Reshaping a nanobody against a Streptomyces DUF6907 protein

The target is a DUF6907 domain-containing protein from an unclassified Streptomyces, and the sequence may represent just one domain of it.

Target: MSAPRTATVRTTDHGDVTVTCPAWCLGAHDQDGYRADIAHDGPEHPFTYRGETVGSVLITQAPYAETTTRLAHGHVDLVIGGTSLDPAGLDELAAALVDYAVAVRRAARELAVILAGGGQ

The binder is a 116-residue nanobody, beginning as: EVQLVESGGGLVQAGGSLRLFCAASGFSISRYDMAWLRQAPGKRREWVALISRRGYIYYADSVKDRFTISRDNAKNTVSLQMNSLKPEDTAIYFCARGGYLDIDLWGQGTQVTVSS

This is the structural model for those sequences.
Amino acid sequence: MSAPRTATVRTTDHGDVTVTCPAWCLGAHDQDGYRADIAHDGPEHPFTYRGETVGSVLITQAPYAETTTRLAHGHVDLVIGGTSLDPAGLDELAAALVDYAVAVRRAARELAVILAGGGQ
Amino acid sequence: EVQLVESGGGLVQAGGSLRLFCAASGFSISRYDMAWLRQAPGKRREWVALISRRGYIYYADSVKDRFTISRDNAKNTVSLQMNSLKPEDTAIYFCARGGYLDIDLWGQGTQVTVSS
Repeated sequence: MSAPRTATVRTTDHGDVTVTCPAWCLGAHDQDGYRADIAHDGPEHPFTYRGETVGSVLITQAPYAETTTRLAHGHVDLVIGGTSLDPAGLDELAAALVDYAVAVRRAARELAVILAGGGQ
Repeated sequence: EVQLVESGGGLVQAGGSLRLFCAASGFSISRYDMAWLRQAPGKRREWVALISRRGYIYYADSVKDRFTISRDNAKNTVSLQMNSLKPEDTAIYFCARGGYLDIDLWGQGTQVTVSS
């Protein structure tokens, strides 16, 4: 018998739970939470501004979720709060936003493939 | 039962500090974006700080460099350290689960009053 790729997650409410990781899952799982919040996370695609990563988009799925979708979906960080920028700063922000939009569109295409394949 | 409970509010003199706590139960904060918002009398609720599930942090300009949001996944708590408080910071402070587009759980709020 071959074994699929699996991980064991300690939970506060259901003991140790074994999950099968989809191919896009990086295999890292937070321990000691609730079973409903076990999640598969894919690679982060960063939002980079002035040399710092300030957010990311990734595909995620909580297979035992009770109040949110159990389907794979996108998690996207959005910038909140204002900052004062000169014209050069506004140009840099605009370029960073364009790069981030590309990352978000890539995540959308990958998610569509995952869901079309009966995905996780 | 899923809930958020804030604590740590109170009366403080201008220039002082307070630390607010938000205890989550029934869910793991590590899976969610978590936020603090506030509402002063007669004003709309405004964002104060957000910490994303991936650990990225955002602050409103009015509190930047004075307030610090943090999360403790092991204790299932979010906190807000508030320094250099001003009378304009007087408000009910709410802990929330979710980010800018998708808040789905609120606490009851804790009153912060800053006297001059």

Numbering runs sequentially along each chain, not by an antibody scheme. The target site combines an acidic patch around D30, D37 and D41 with strands bearing V54, L58, H75, D77 and L78. The binder's CDR1 initially lies near the patch, while CDR2 and CDR3 reach the strands.

Every structure, gain, loss and tie here is a computational estimate, not a measurement. Each variant mutates the parent sequence, meaning the best binder so far.

1. Q: Binder S28 hydrogen-bonds to the target's Y34 and D37, while binder Y58 bonds to target V54 and rests on V79 and I80. Do S28T and Y58V raise predicted binding?

A: They don't; it is about flat, and the parent stays. T28 adds contacts with target G33 and D37, while V58 keeps only V79. A gain may be cancelling a loss.

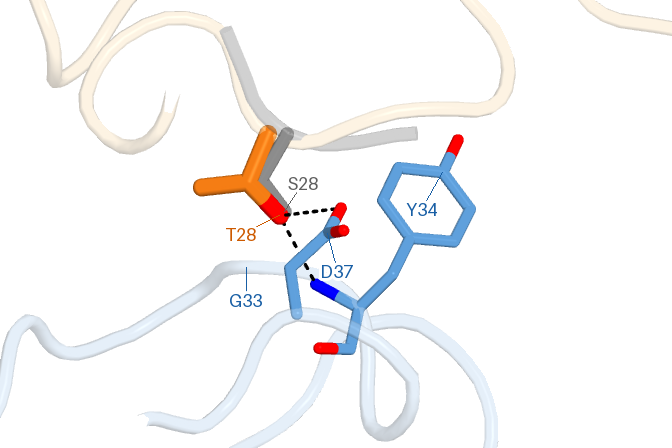
S28T beside target G33, Y34 and D37, with the old side chain gray, the new one orange and target residues blue. In every panel, a dashed line is a polar contact in that particular model; the discussion ignores those that don't recur across predictions.

2. Q: Binder R54 forms salt bridges with target D41 and E44. Binder G26 and S52 graze target Y34 and D77, respectively, and D102 has no lasting contact. Do G26T, S52T, R54Y and D102E tighten or loosen the modelled complex?

A: They tighten it, and all four are carried forward. Y54 hydrogen-bonds to target D41 and packs against L58 and H75. T52 bonds to target D77, T26's backbone bonds to Y34, and E102 stays free. Tyrosine may suit this partly acidic, partly hydrophobic spot, though the credit cannot be divided.

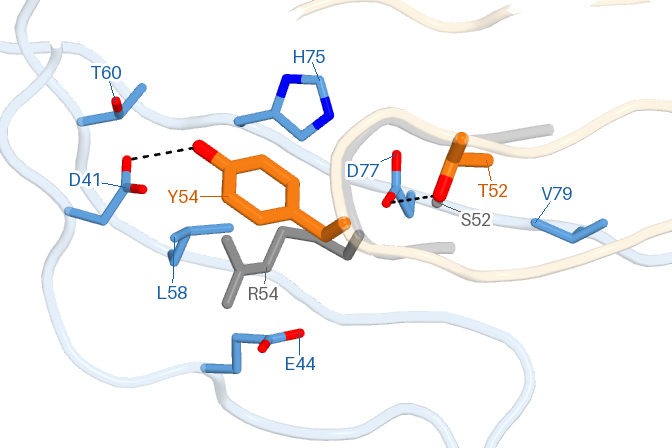
R54Y and S52T with target D41, E44, L58, H75 and D77.

3. Q: Binder Y32 bonds to target D37, Y54 to D41, and Y58 to G81. Binder Y56 lies along target T53 to S56 and bonds to E44 and S56. Is the Y32M, Y54H, Y56R, Y58I variant predicted to bind worse than the parent?

A: Yes, far worse, and it is discarded. No reliable placement emerges, so new contacts cannot be read. Losing four tyrosines probably removes too much packing and hydrogen bonding at once.

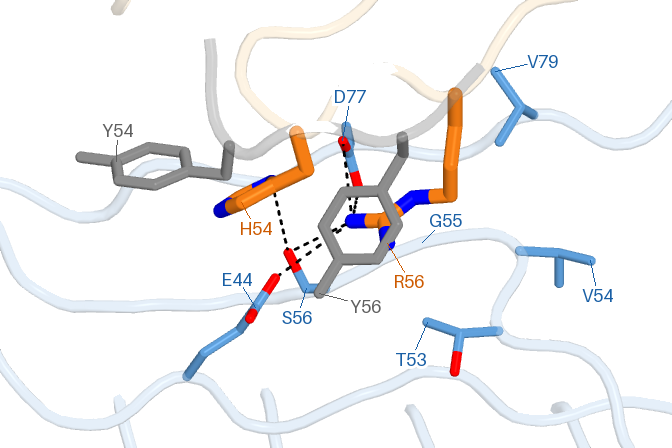
Y56R and Y54H with target E44, T53 to S56, D77 and V79.

4. Q: Binder T26 bonds to target Y34, and F27 brushes Y34 and D37. Binder Y56 bonds to target E44 and S56, and Y58 rests on V79 and G81. What consequence do T26S, F27D, Y56F and Y58L have?

A: Predicted binding becomes much weaker, with no dependable pose, and the parent stands. F56 lacks tyrosine's hydroxyl and D27 puts negative charge near an acidic patch; either could contribute.

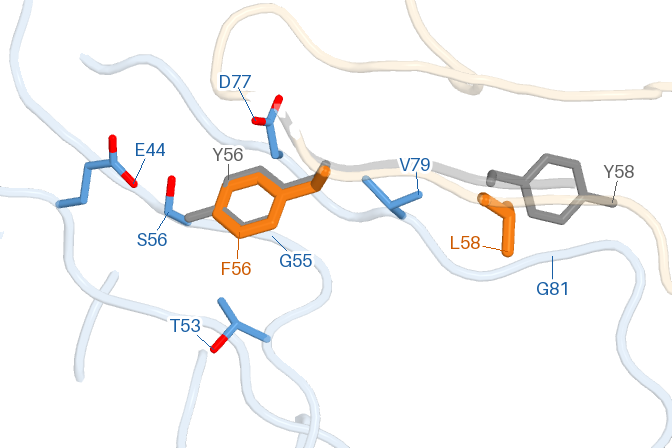
Y56F and Y58L with target E44, T53, S56, V79 and G81.

5. Q: Binder F27 only skims the target, whereas Y56 is closely packed along target T53 to S56. Is predicted binding preserved, improved or reduced after F27L and Y56W?

A: It is sharply reduced, and neither is kept. The model finds no convincing complex. Tryptophan may fit the tyrosine's space poorly, or F27 may support the shape of CDR1.

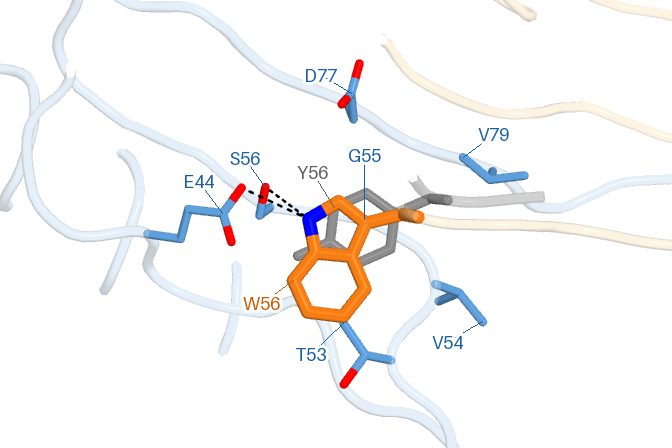
Y56W with target E44, T53 to S56, D77 and V79.

6. Q: Binder S28 bonds to target Y34 and D37, and binder D33 sits near the equally negative target D77. What do S28T and D33S do to the modelled interaction?

A: They tighten it, and both join the parent sequence. T28 keeps serine's bonds and adds packing on target G33. S33 makes no stable contact, but the like-charge pairing is gone. Relieved repulsion is a plausible reason, though D33S is not tested alone.

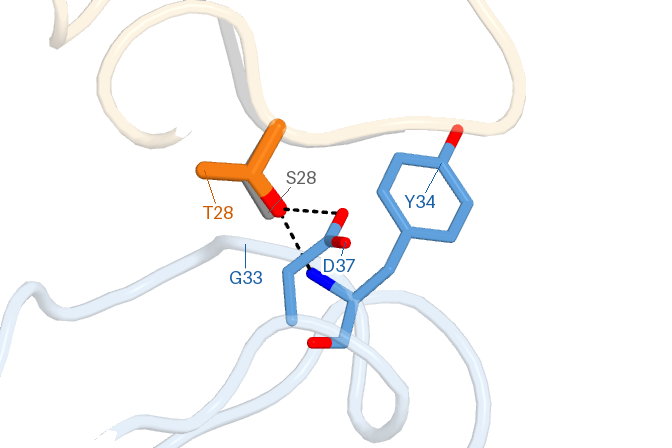
S28T with target G33, Y34 and D37.

7. Q: Binder F27 lightly touches target Y34 and D37, and Y56 spans T53 to S56, D77 and V79. Do F27W and Y56T raise predicted binding?

A: They don't; they lower it greatly and are dropped. No trustworthy pose results. Threonine has a hydroxyl but probably lacks the reach and surface of tyrosine, and W27 may add its own cost.

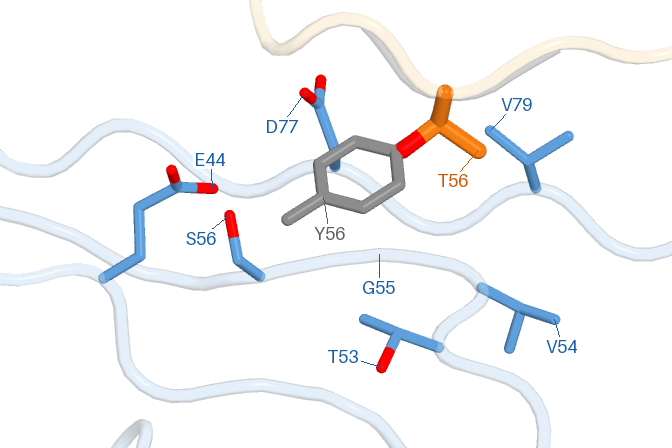
Y56T, laid onto the parent's pose, with target E44, T53 to S56, D77 and V79.

8. Q: Binder S30 hydrogen-bonds to target D30, and binder Y54 bonds to D41 while packing on L58 and H75. Do S30G and Y54W tighten or loosen the modelled complex?

A: They loosen it considerably, so the parent remains. G30 loses its bond. W54 still packs on target L58 and H75 but no longer bonds to D41, and binder Y56 loses contacts with V54, G55 and S56. Bulk apparently does not make up for two lost hydroxyls.

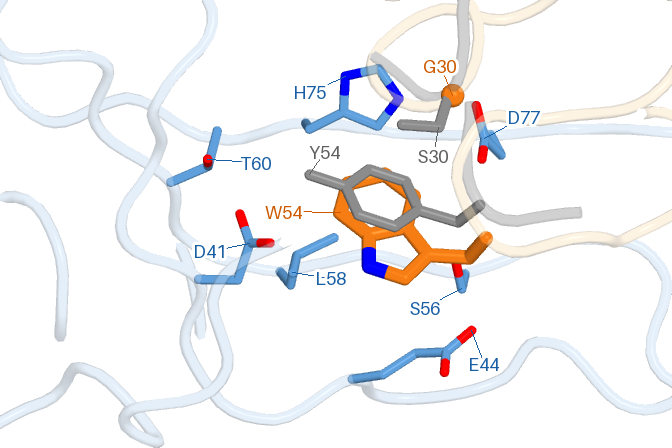
Y54W and S30G with target D41, E44, L58 and H75.

9. Q: Binder T26 bonds through its backbone to target Y34, and I57 just reaches target V79. Is the T26S, I57Y variant predicted to bind worse than the parent?

A: No, it is about equivalent, and the parent is retained. S26 loses the bond and Y57 remains at the fringe, suggesting that neither side chain carries much here.

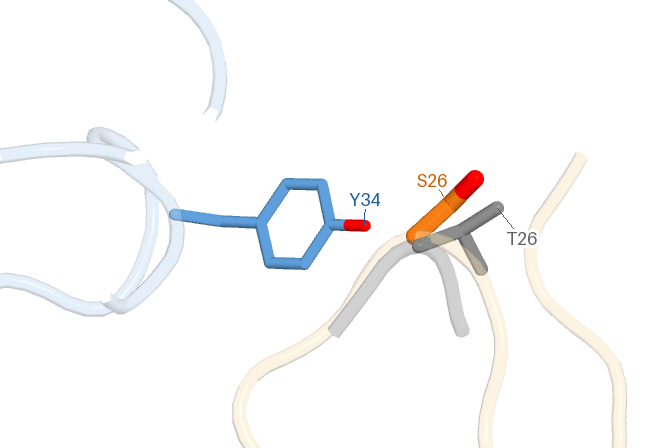
T26S beside target Y34.

10. Q: Binder I29 has no regular target contact, and Y58 packs on target V79 and G81. What consequence do I29V and Y58G have?

A: Predicted binding becomes stronger, and both are adopted. The binder shifts: its framework W47 now packs on target V54 and V79, and S33 bonds to D77, which T52 releases. G58 only grazes target E52 and T53. Removing the ring plausibly makes room for this arrangement, though V29, still out of contact, could help indirectly.

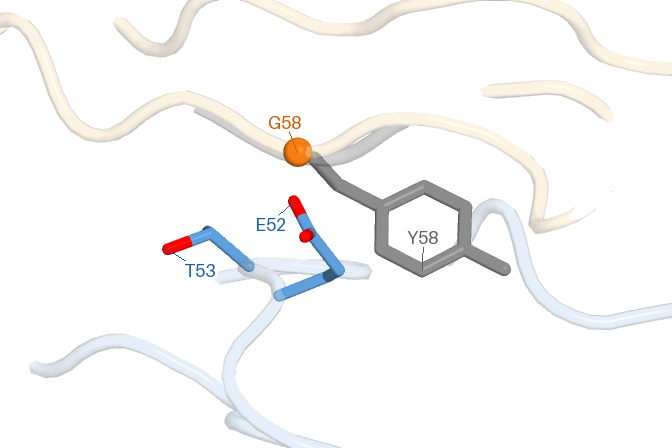
Y58G near target E52 and T53, with the old binder laid onto the new pose.

11. Q: Binder T26 bonds to target Y34, and binder E102 now lies near the like-charged target D77. Is predicted binding preserved, improved or reduced after T26G and E102D?

A: It is roughly preserved, and the parent is unchanged. G26 gives up the bond, while the shorter D102 has no persistent contact. The effects may be small or may offset each other.

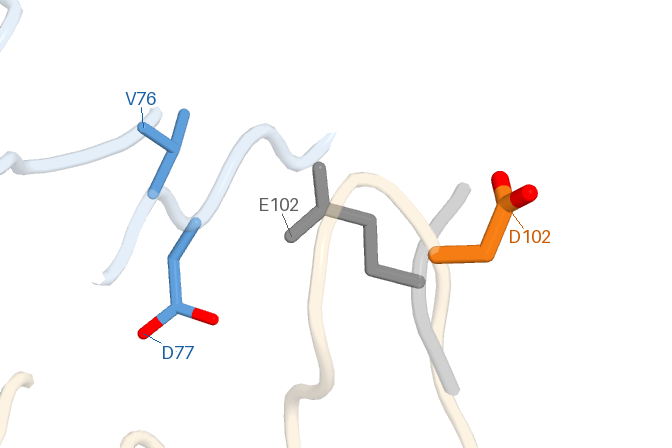
E102D near target V76 and D77.

12. Q: Binder T28 contacts target G33, Y34 and D37, and in the shifted pose Y56 packs on E44, P46 and T53. What do T28S and Y56R do to the modelled interaction?

A: They loosen it greatly and are rejected. S28 keeps the hydrogen bonds but loses target G33. R56 gains a salt bridge to target E44, yet binder R53 and Y54 lose their backbone bonds to that residue. The new bridge may come at the expense of a better network.

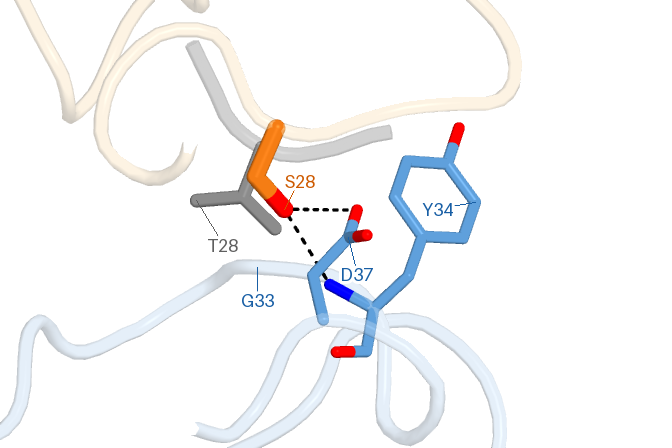
T28S with target G33, Y34 and D37.

13. Q: In the binder's CDR1, F27 skims target Y34 and D37, S30 bonds to D30, R31 pairs with D41, and S33 bonds to D77. Do F27L, S30L, R31L and S33V raise predicted binding?

A: They don't; it falls steeply, and the parent holds. L27 is marginal, L30 loses contact, and L31 and V33 merely rest against target D30 and D77. Hydrocarbon side chains cannot hydrogen-bond to carboxylates, which likely explains the loss.

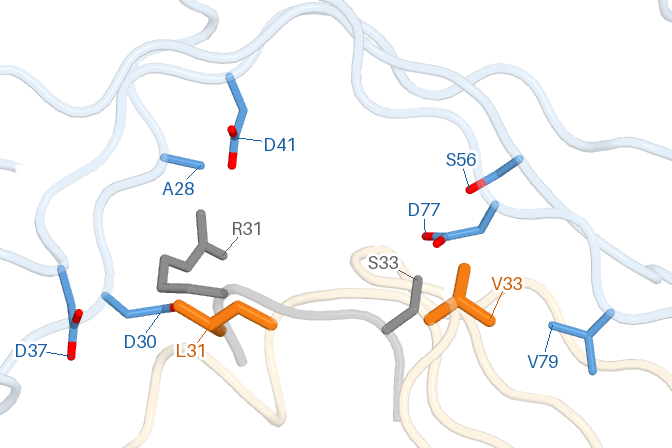
R31L and S33V with target D30, D37, D41 and D77.

14. Q: Binder R53 pairs with target D41, bonds to T60 and packs on L58 and H75. Binder I57 makes backbone bonds to target T53. Do R53V and I57L tighten or loosen the modelled complex?

A: They loosen it markedly and are set aside. L57 keeps its bonds, but V53 retains only a backbone bond to target E44, and binder Y54 loses its D41 bond and L58 packing. Losing arginine's charge and reach is the likelier cause.

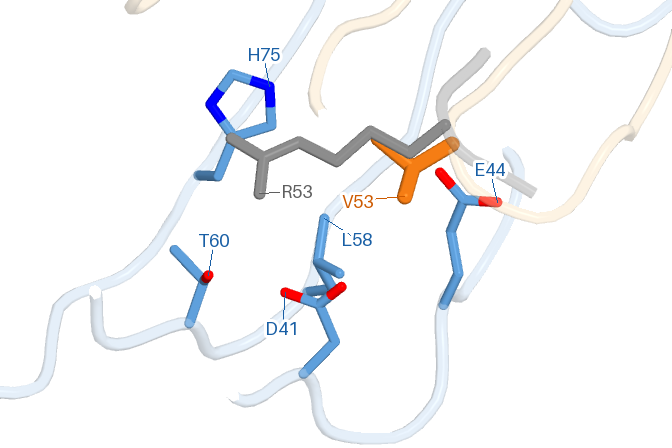
R53V with target D41, E44, L58, T60 and H75.

15. Q: Binder G55 brushes target E44, and G99 brushes D77, L78 and V79. Is the G55Y, G99P variant predicted to bind worse than the parent?

A: Yes, much worse, so it goes no further. Neither new residue holds a contact. The binder moves, separating its W47 from target V54 and V79 and its S33 from D77. These loops may need glycine's small size or backbone freedom.

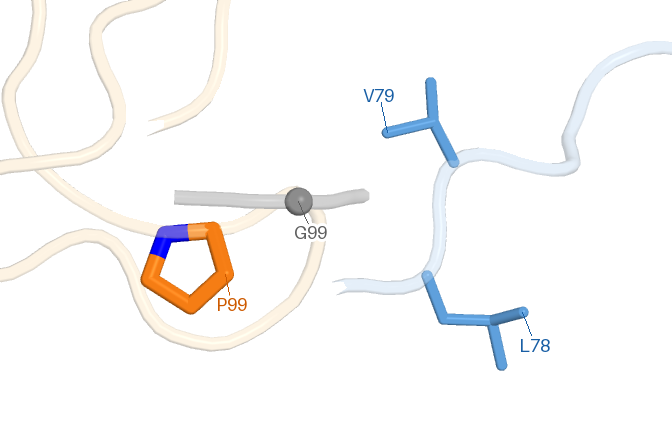
G99P near target L78 and V79.

16. Q: Binder Y56 packs on target E44, P46 and T53, and G98 lies at the edge of target D77. What consequence do Y56S and G98Y have?

A: Predicted binding becomes far weaker, and the parent stays. S56 meets target V54 and G55 instead, Y98 finds no steady partner, and the pose shifts, losing the contacts of binder W47 and S33. The lost ring or a crowded CDR3 could be responsible.

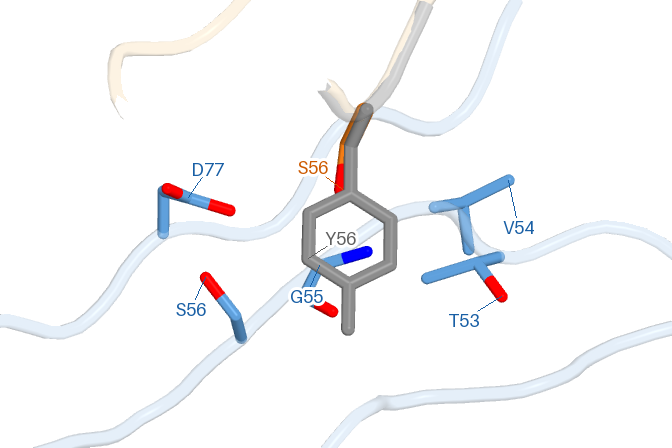
Y56S with target T53 to S56 and D77, the old binder laid onto the new pose.

17. Q: Binder V29 is out of contact, T52 bonds to target E44, Y56 packs on E44, P46 and T53, and G99 skims D77 to V79. Is predicted binding preserved, improved or reduced after V29L, T52S, Y56F and G99L?

A: It is heavily reduced, and none is kept. L29 stays free, S52 bonds to target D77, F56 lies along T53 to S56, and L99 meets T68. Binder W47 loses its packing, so abandoning the parent's pose may be the cost.

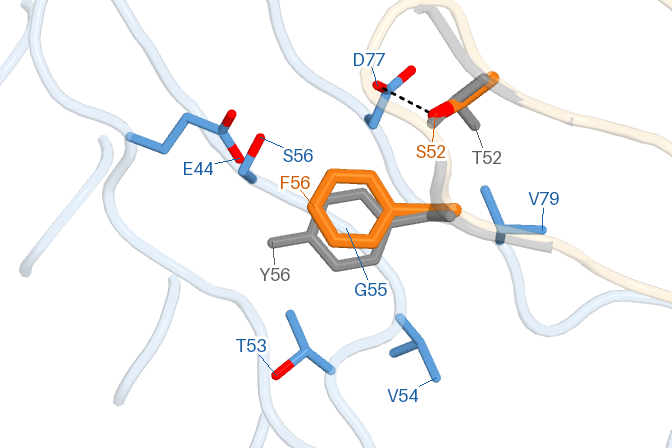
Y56F and T52S with target E44, T53 to S56 and D77, the old binder laid onto the new pose.

18. Q: Binder T26 bonds to target Y34, and Y56 rests on E44, P46 and T53. What do T26G and Y56R do to the modelled interaction?

A: They loosen it, and the parent remains. G26 loses its bond, and R56 again bridges to target E44 while binder R53 and Y54 lose their backbone bonds there. Since T26G was tolerated alongside E102D, arginine is the stronger suspect.

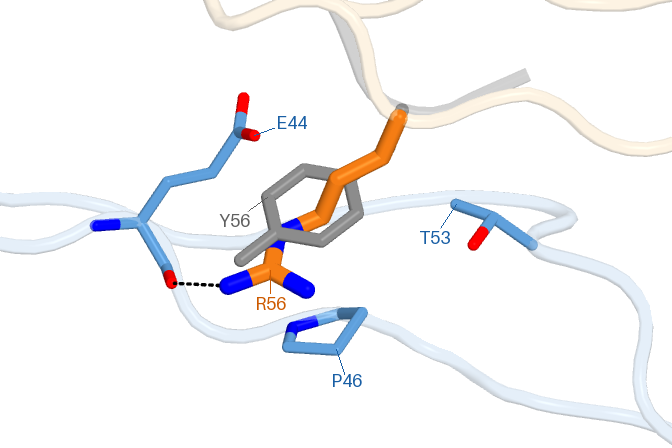
Y56R with target E44, P46 and T53.

19. Q: Binder Y54 bonds to target D41 and E44 and packs on L58, while G58 grazes E52 and T53. Do Y54N and G58Y raise predicted binding?

A: They don't; they lower it substantially and are discarded. N54 bonds to target S56 and D77 instead, Y58 returns to V79 and G81, and binder W47 loses its contacts as the pose shifts. This fits the idea that a ring at 58 competes with W47, though losing Y54 may matter too.

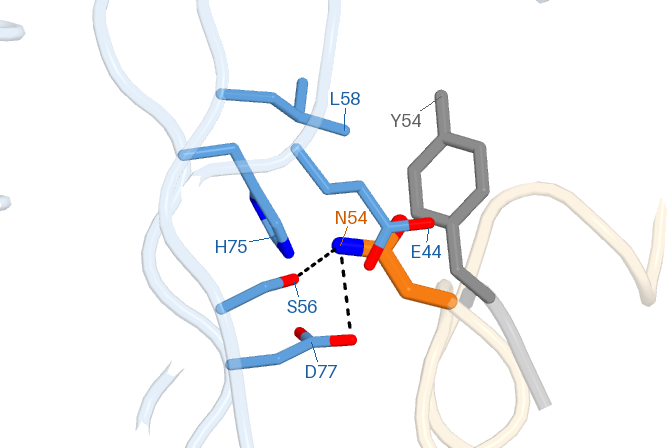
Y54N with target E44, S56, L58, H75 and D77, the old binder laid onto the new pose.

The best design overall is variant 10, which carries G26T, S28T, I29V, D33S, S52T, R54Y, Y58G and D102E. It is predicted to bind far better than the starting nanobody, with moderate confidence in its interface.

Final sequence: EVQLVESGGGLVQAGGSLRLFCAASTFTVSRYSMAWLRQAPGKRREWVALITRYGYIGYADSVKDRFTISRDNAKNTVSLQMNSLKPEDTAIYFCARGGYLEIDLWGQGTQVTVSS

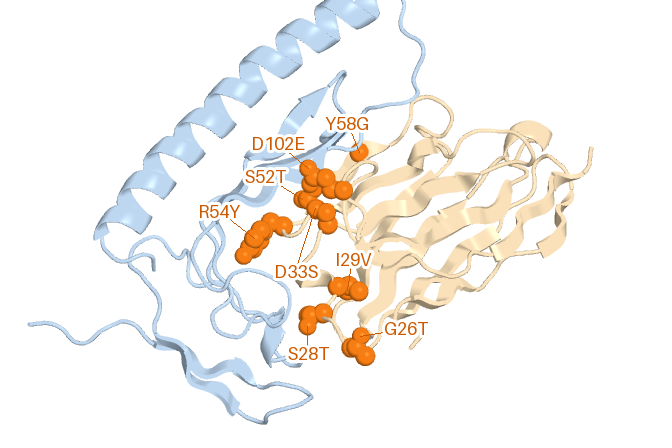
The final complex, with the target pale blue, the binder pale orange and side chains that differ from the start as orange spheres.

What does this target want? Mutations always came in groups, so each preference is an inference. Against the target's acidic residues, the predictions favor hydrogen-bond donors and well-placed positive charge: binder T28 and Y32 at D37, S30 at D30, R31 and R53 at D41, T52 at E44, and S33 at D77.

They favor tyrosine at binder 54, bonding to target D41 while packing on L58, and at 56, resting on E44, P46 and T53. Glycine at 58 accompanies the preferred pose, in which binder W47 and L50 cover target V54 and V79, and backbone bonds join binder I57 to target T53 and binder Y100 to target L78. Binder positions 26 and 102 appear more forgiving.

The predictions argue against negative charge at binder 33, hydrophobic replacements for CDR1's polar residues, and larger residues at glycines 55, 98 and 99. They also disfavor giving up R53, Y54 or Y56, even for a new salt bridge.